Mutations in a minibinder against a DUF5615 protein

The target is a bacterial protein containing a DUF5615 domain, and the binder is a designed miniprotein of 69 residues.

Target sequence: MSFLADESCDFSVIHALRSVGYPVKAVAEIYPSLPDEMVLELAVAENRLLITEDKDFGEWVFAHQHAMMGVLLIRYPASMRASMVAAVIDLIEGHATELDSSFTVLEPGRARIRKKFKD

Starting binder sequence: PPTIRFDIEGETVTVTGEPSDRLFLDAMRALAARYRRDPRFPEETYRVLLARFFELLGDYRAAERRRRQ

Predicted starting complex, target first:
Amino acid sequence: MSFLADESCDFSVIHALRSVGYPVKAVAEIYPSLPDEMVLELAVAENRLLITEDKDFGEWVFAHQHAMMGVLLIRYPASMRASMVAAVIDLIEGHATELDSSFTVLEPGRARIRKKFKD
Amino acid sequence: PPTIRFDIEGETVTVTGEPSDRLFLDAMRALAARYRRDPRFPEETYRVLLARFFELLGDYRAAERRRRQ
């Protein structure tokens, strides 16, 4: 499983995922200010799960994708970064197949996974 | 004017103009439209063409960064 982190995603999440061996591409490192449409197509092109902290962008991507790709929307207060990072790792290790084509909202103590139905 | 071309496995997408973020957005839209227009267009070919597109975009942005120094 590989990931694409948009510019809203905290780098601590990216670092943690890379540290346990997951391939993560960070838009801020490679394509700063990449237009939203290109971020969507990059995730599709490389079959990556999008990780974002931007609710509006995450929902827009999931609604506008051309293929079944997953979105992980992280909704944590800034004061809970360590808990957030731990929760992201636990979620991915425990639910990988469920995340692959789903819209997932991760918040303190809770993960909500919604599947996109095929046409 | 300069032209962006993608030539992989006999598939070609061409957009003409000066290199810019806007030109690359237009090129990506043309590639996506080509893929959508033909339901027999293989998804793997589309992914290969997109990968080449992002390689070219990366090269363009690196060159722009050097020029601004």

The site centres on a target helix bearing the acidic E37 and E41 and the nonpolar M38, L42, V44 and A45. Target loops add Y31 through P35, N47, and H66 through M68. The binder meets this surface with two helices. All structures and binding outcomes here are computed predictions, and none has been measured in an assay. Each variant is compared with the parent sequence, meaning the best design up to that point, and mutations always refer to binder residues.

Y35, in the binder's first helix, has no steady contact with the target. Is binding preserved in the Y35F variant? Yes, predicted binding is essentially preserved. Phenylalanine makes no steady contact either, so the tyrosine hydroxyl appears dispensable. With nothing gained, the parent sequence stays as it is.

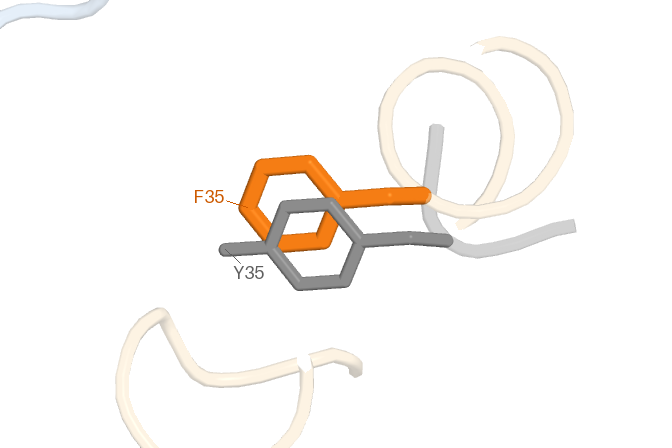
Y35F, with no target residue near enough to draw; close-ups show the old side chain in gray, the new one in orange and target residues in blue. The close-ups each come from a single predicted structure, whose polar contacts are dashed; the text counts only contacts that most of the models share.

R36, also in the first helix, rests against target H66. Does R36K make this binder a weaker binder of the target? No, it is predicted to be a stronger one. Lysine keeps the positive charge but only grazes target H64 and H66, so the contacts do not explain the gain. R36K is carried into the parent sequence.

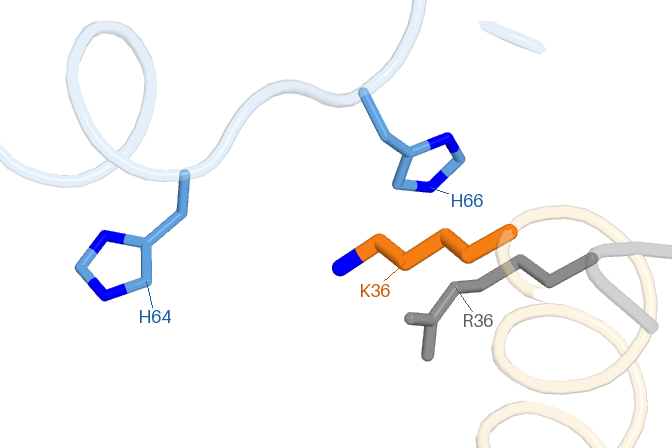
R36K beside target H64 and H66.

A32, in the first helix, is just within reach of target E41 and H66. Is the effect of A32R on binding an increase, a decrease or no change? Essentially no change is predicted. Arginine forms a salt bridge with target E41 and lies against H66, but the cost of burying and ordering a long charged side chain may cancel the benefit. The mutation is not kept.

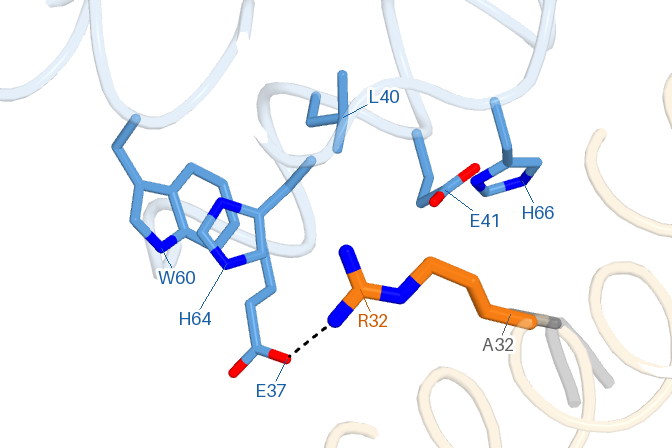
A32R with target E37, L40, E41, W60, H64 and H66.

R29, in the first helix, lies against target E37 and forms a salt bridge with it. Is binding diminished in the R29Y variant? Yes, predicted binding is greatly diminished, and no reliable bound arrangement emerges. Tyrosine cannot pair a positive charge with the glutamate, which is the likely cause. R29 stays.

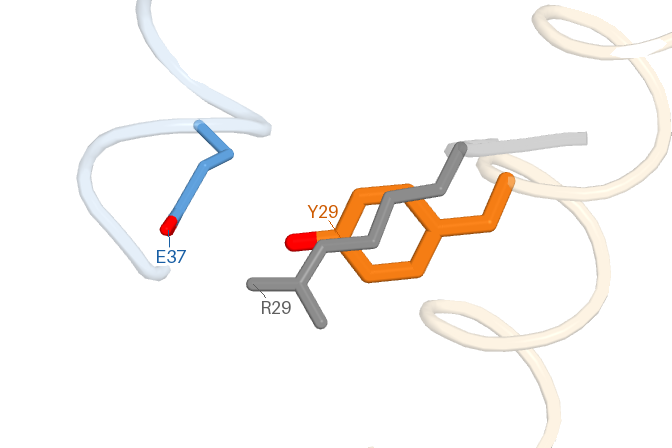
R29Y near target E37.

F54, in the binder's second helix, contacts target Y31, M38, E41, L42 and A45, and shares a backbone hydrogen bond with Y31. Is binding preserved in the F54K variant? No, it is predicted to be sharply reduced, with no trustworthy placement on the target. The ring covers a mostly nonpolar patch, where lysine would probably fit poorly and bury a charge. F54 is retained.

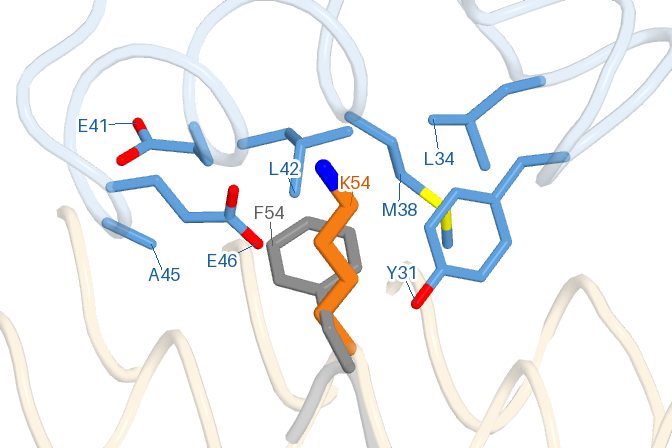
F54K laid onto the earlier design's pose, with target Y31, L34, M38, E41, L42, A45 and E46.

L50, a turn earlier in the second helix, sits against target E41, V44 and A45. Does L50A make this a weaker binder? Yes, weaker in the prediction. Alanine reaches only target A45. Elsewhere, binder L25 picks up target P35 and binder R61 picks up target Y31, while binder M28 loses target E37. The methyl group seems too small to cover the surface that leucine does, and L50 stays.

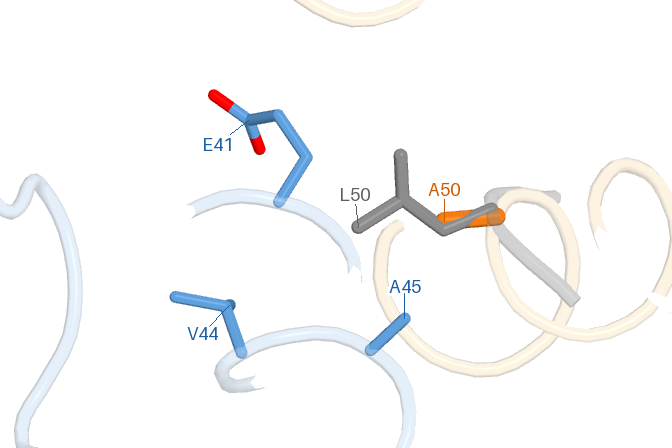
L50A with target E41, V44 and A45.

L57, further along the second helix, leans on target Y31. Does L57I increase binding, decrease it or leave it unchanged? It decreases predicted binding. Isoleucine touches both target Y31 and M38, but binder Y46 loses target V44 and binder F54 loses target A45. Isoleucine branches closer to the backbone than leucine, which may shift how the helix sits. The parent sequence keeps L57.

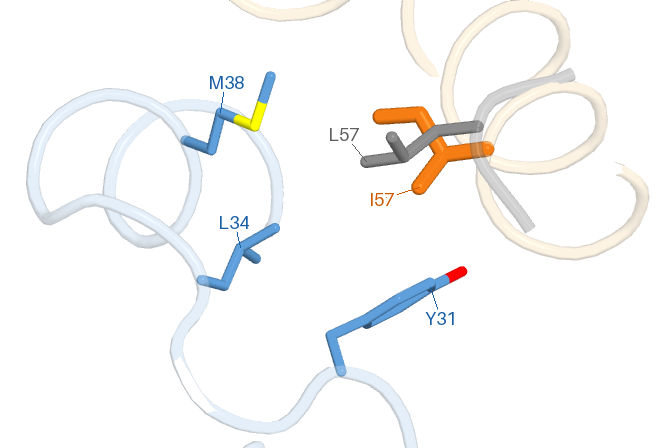
L57I with target Y31, L34 and M38.

M28, in the first helix, lies across target E37, M38 and E41. Is binding diminished in the M28R variant? Yes, a large loss is predicted, and the complex cannot be modelled with confidence. Despite the two nearby glutamates, this position probably calls for close nonpolar packing, which a bulky charged group would disturb. The mutation is dropped.

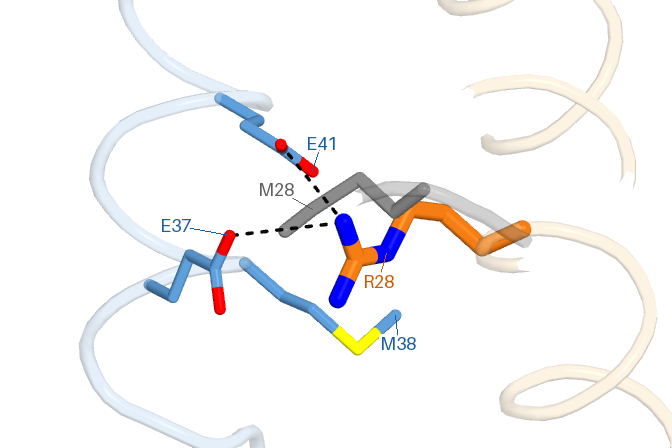
M28R with target E37, M38 and E41.

V48, in the second helix, makes no lasting contact with the target. Is binding preserved in the V48A variant? It is preserved and improved, according to the prediction. Alanine makes no lasting contact either, although binder L57 gains target M38 and binder F54 stops packing against target Y31. The effect is presumably indirect, perhaps because alanine favors a helix more than valine does. The parent sequence now carries R36K/V48A.

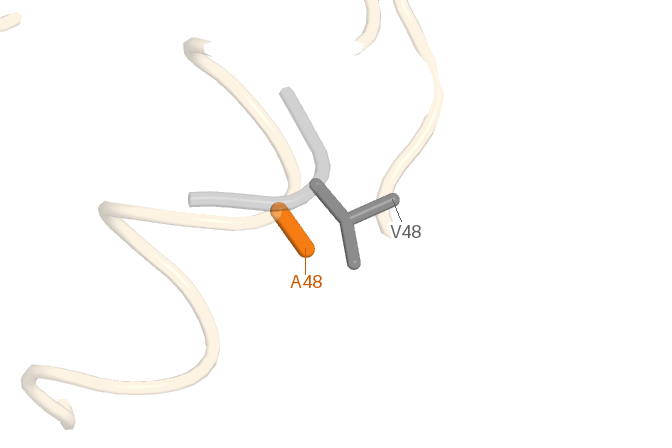
V48A, with no target residue close enough to be drawn.

In this parent sequence, A32 still only brushes target E41 and H66. Does A32R now make the binder weaker? Yes, it is predicted to be weaker. Arginine forms salt bridges with target E37 and E41 and lies against E41 and H66. Binder L25 gains target E37, while binder L57 loses target M38. In neither background do the added salt bridges help, possibly because binder R29 and Y46 already engage these glutamates. A32 stays.

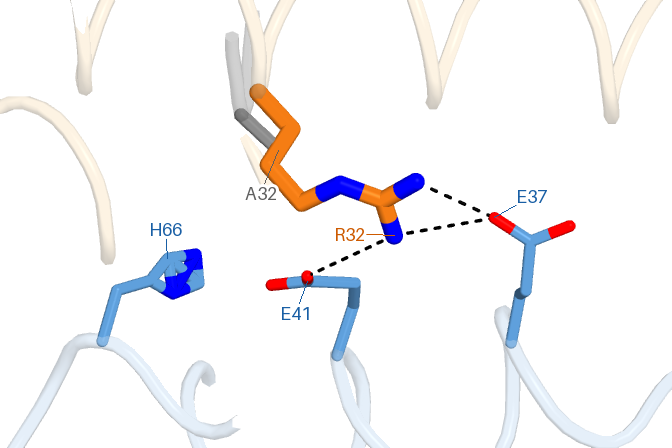
A32R with target E37, E41 and H66.

M28 continues to span target E37, M38 and E41. Is modelled binding increased, decreased or unchanged by M28F? Decreased, and by a wide margin. Phenylalanine touches the same target residues and binder Y46 gains packing against target E41, but binder F54 loses target A45 and binder L57 loses target M38. The rigid ring may push the second helix out of place, so nonpolar character alone appears insufficient. Methionine is kept.

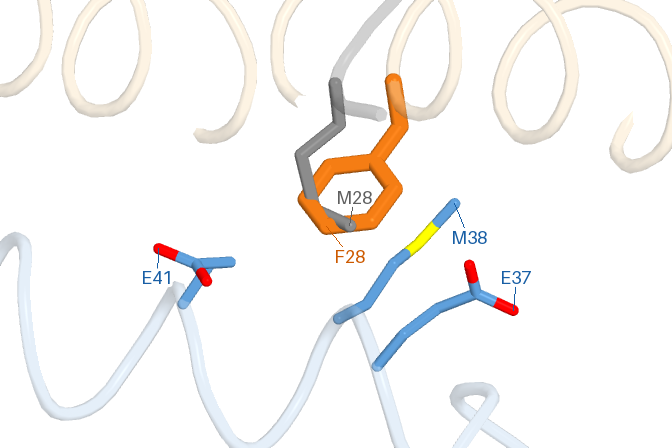
M28F with target E37, M38 and E41.

M28S puts a small polar residue in place of the same methionine on target E37, M38 and E41. Is binding diminished in this variant? Yes, predicted binding is diminished, though less than with arginine or phenylalanine. Serine scarcely reaches target M38 and E41, and binder F54 regains its packing against target Y31. Together, these results suggest a snug space that tolerates underfilling better than extra bulk. M28 remains.

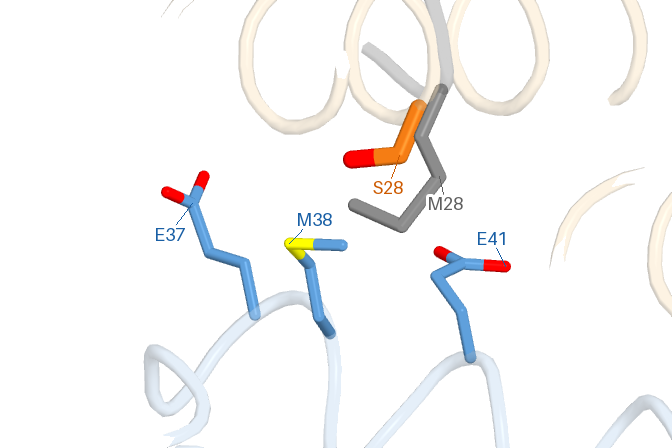
M28S with target E37, M38 and E41.

Y46, in the second helix, hydrogen bonds to target E41 and rests on V44. Is binding preserved in the Y46V variant? No, predicted binding falls steeply, and no credible complex is found. Valine has neither the hydroxyl nor the reach of tyrosine, and it suits helices poorly; any of these could contribute. The parent sequence keeps Y46.

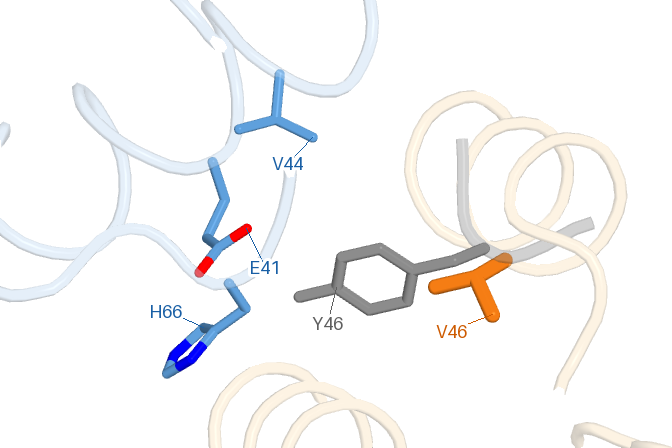
Y46V laid onto the earlier design's pose, with target E41, V44 and H66.

R29 still packs against target E37 and forms a salt bridge with it. Does R29H make this a weaker binder? Yes, it is predicted to be much weaker. Histidine manages a hydrogen bond to target E37, but the salt bridge is gone and binder L57 loses target M38. Histidine is shorter and mostly uncharged at neutral pH, so, as with tyrosine, the likely deficit is a positive charge on a long side chain. R29 is retained.

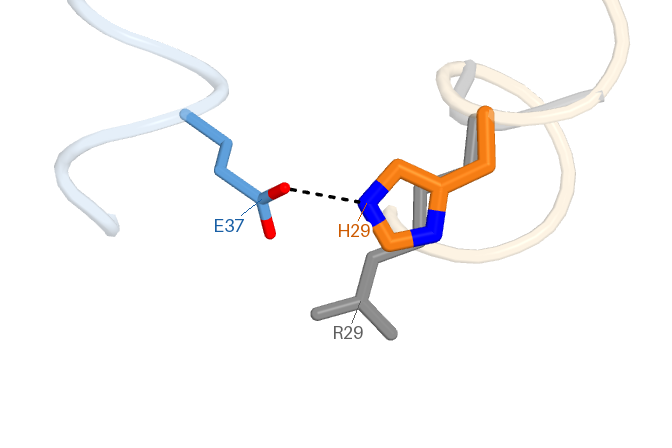
R29H beside target E37.

R61, late in the second helix, donates a hydrogen bond to the backbone of target P32. Does R61E increase binding, decrease it or leave it unchanged? It greatly decreases predicted binding, leaving no dependable model of the complex. Glutamate cannot donate that bond, and it brings negative charge toward an already acidic site, either of which could explain the loss. R61 stays.

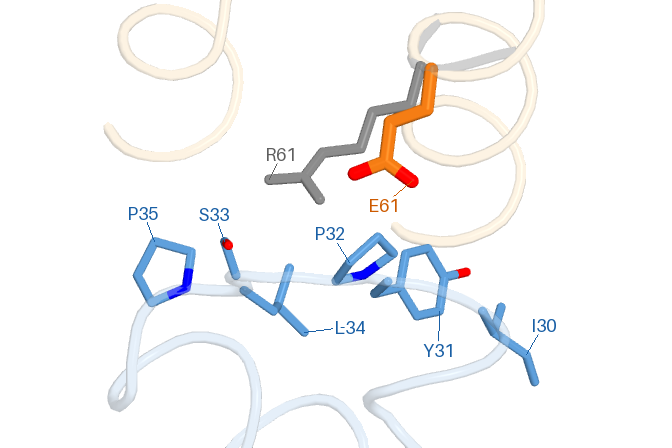
R61E laid onto the earlier design's pose, with the target stretch from I30 to P35.

In the current parent sequence, Y35 of the first helix lies against target H66. Is binding diminished in the Y35S variant? Yes, it is predicted to be greatly diminished. Serine has no steady target contact. Binder R29 loses packing against target E37 and binder L57 loses target M38, while binder L25 and F54 pick up target E37 and Y31, respectively. Since phenylalanine is tolerated in the starting design, the ring is probably what matters, whether for meeting the target or for supporting the binder's own fold. Y35 is kept.

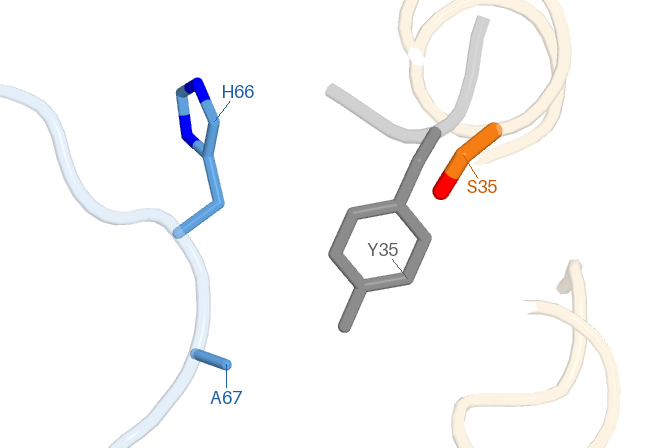
Y35S with target H66 and A67.

A51, in the second helix, makes only glancing contact with target A45. Is binding preserved in the A51R variant? Yes, and it is predicted to improve. Arginine lies along target A45 and hydrogen bonds to its backbone. A45 sits at the end of the target helix, where free carbonyl groups tend to welcome a positively charged donor, and this may account for the gain. A51R joins the parent sequence.

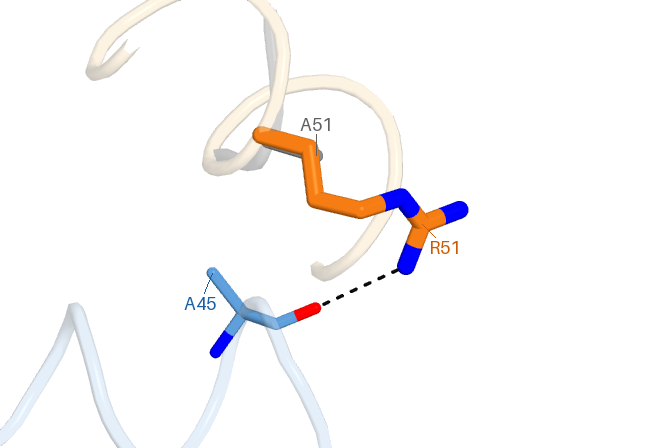
A51R beside target A45.

The best design overall is R36K/V48A/A51R. It is predicted to bind far better than the starting design, and its interface is modelled with confidence.

Final binder sequence: PPTIRFDIEGETVTVTGEPSDRLFLDAMRALAARYKRDPRFPEETYRALLRRFFELLGDYRAAERRRRQ

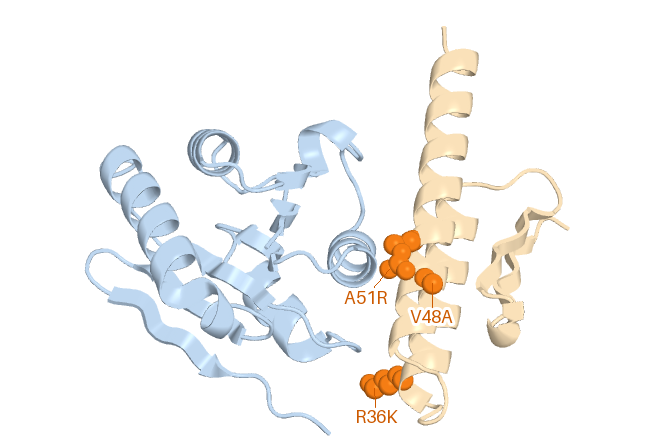
The whole final complex, with the target in pale blue, the binder in pale orange and the side chains that differ from the start as orange spheres.

For this target, the predictions favor a well-fitted nonpolar centre: flexible methionine at binder position 28, phenylalanine at 54 and leucines at 50 and 57, together covering target Y31, M38, L42, V44 and A45. Binder L25 and F53 also contact target M38, though neither is varied here. Around that centre, the predictions favor precisely placed polar partners: binder R29 for target E37, binder Y46 for target E41, and binder R51 and R61 for the target backbone at A45 and P32. Near target H66, they favor an aromatic ring at binder position 35 and lysine at 36, while alanine is preferred at 48, away from the target.

The predictions argue against charge at binder positions 28 and 54, a rigid ring at 28, isoleucine at 57, small side chains at 28, 35, 46 and 50, and losing the positive charge at 29 or reversing it at 61. They also give no support to arginine at 32, where extra salt bridges bring no predicted gain in binding.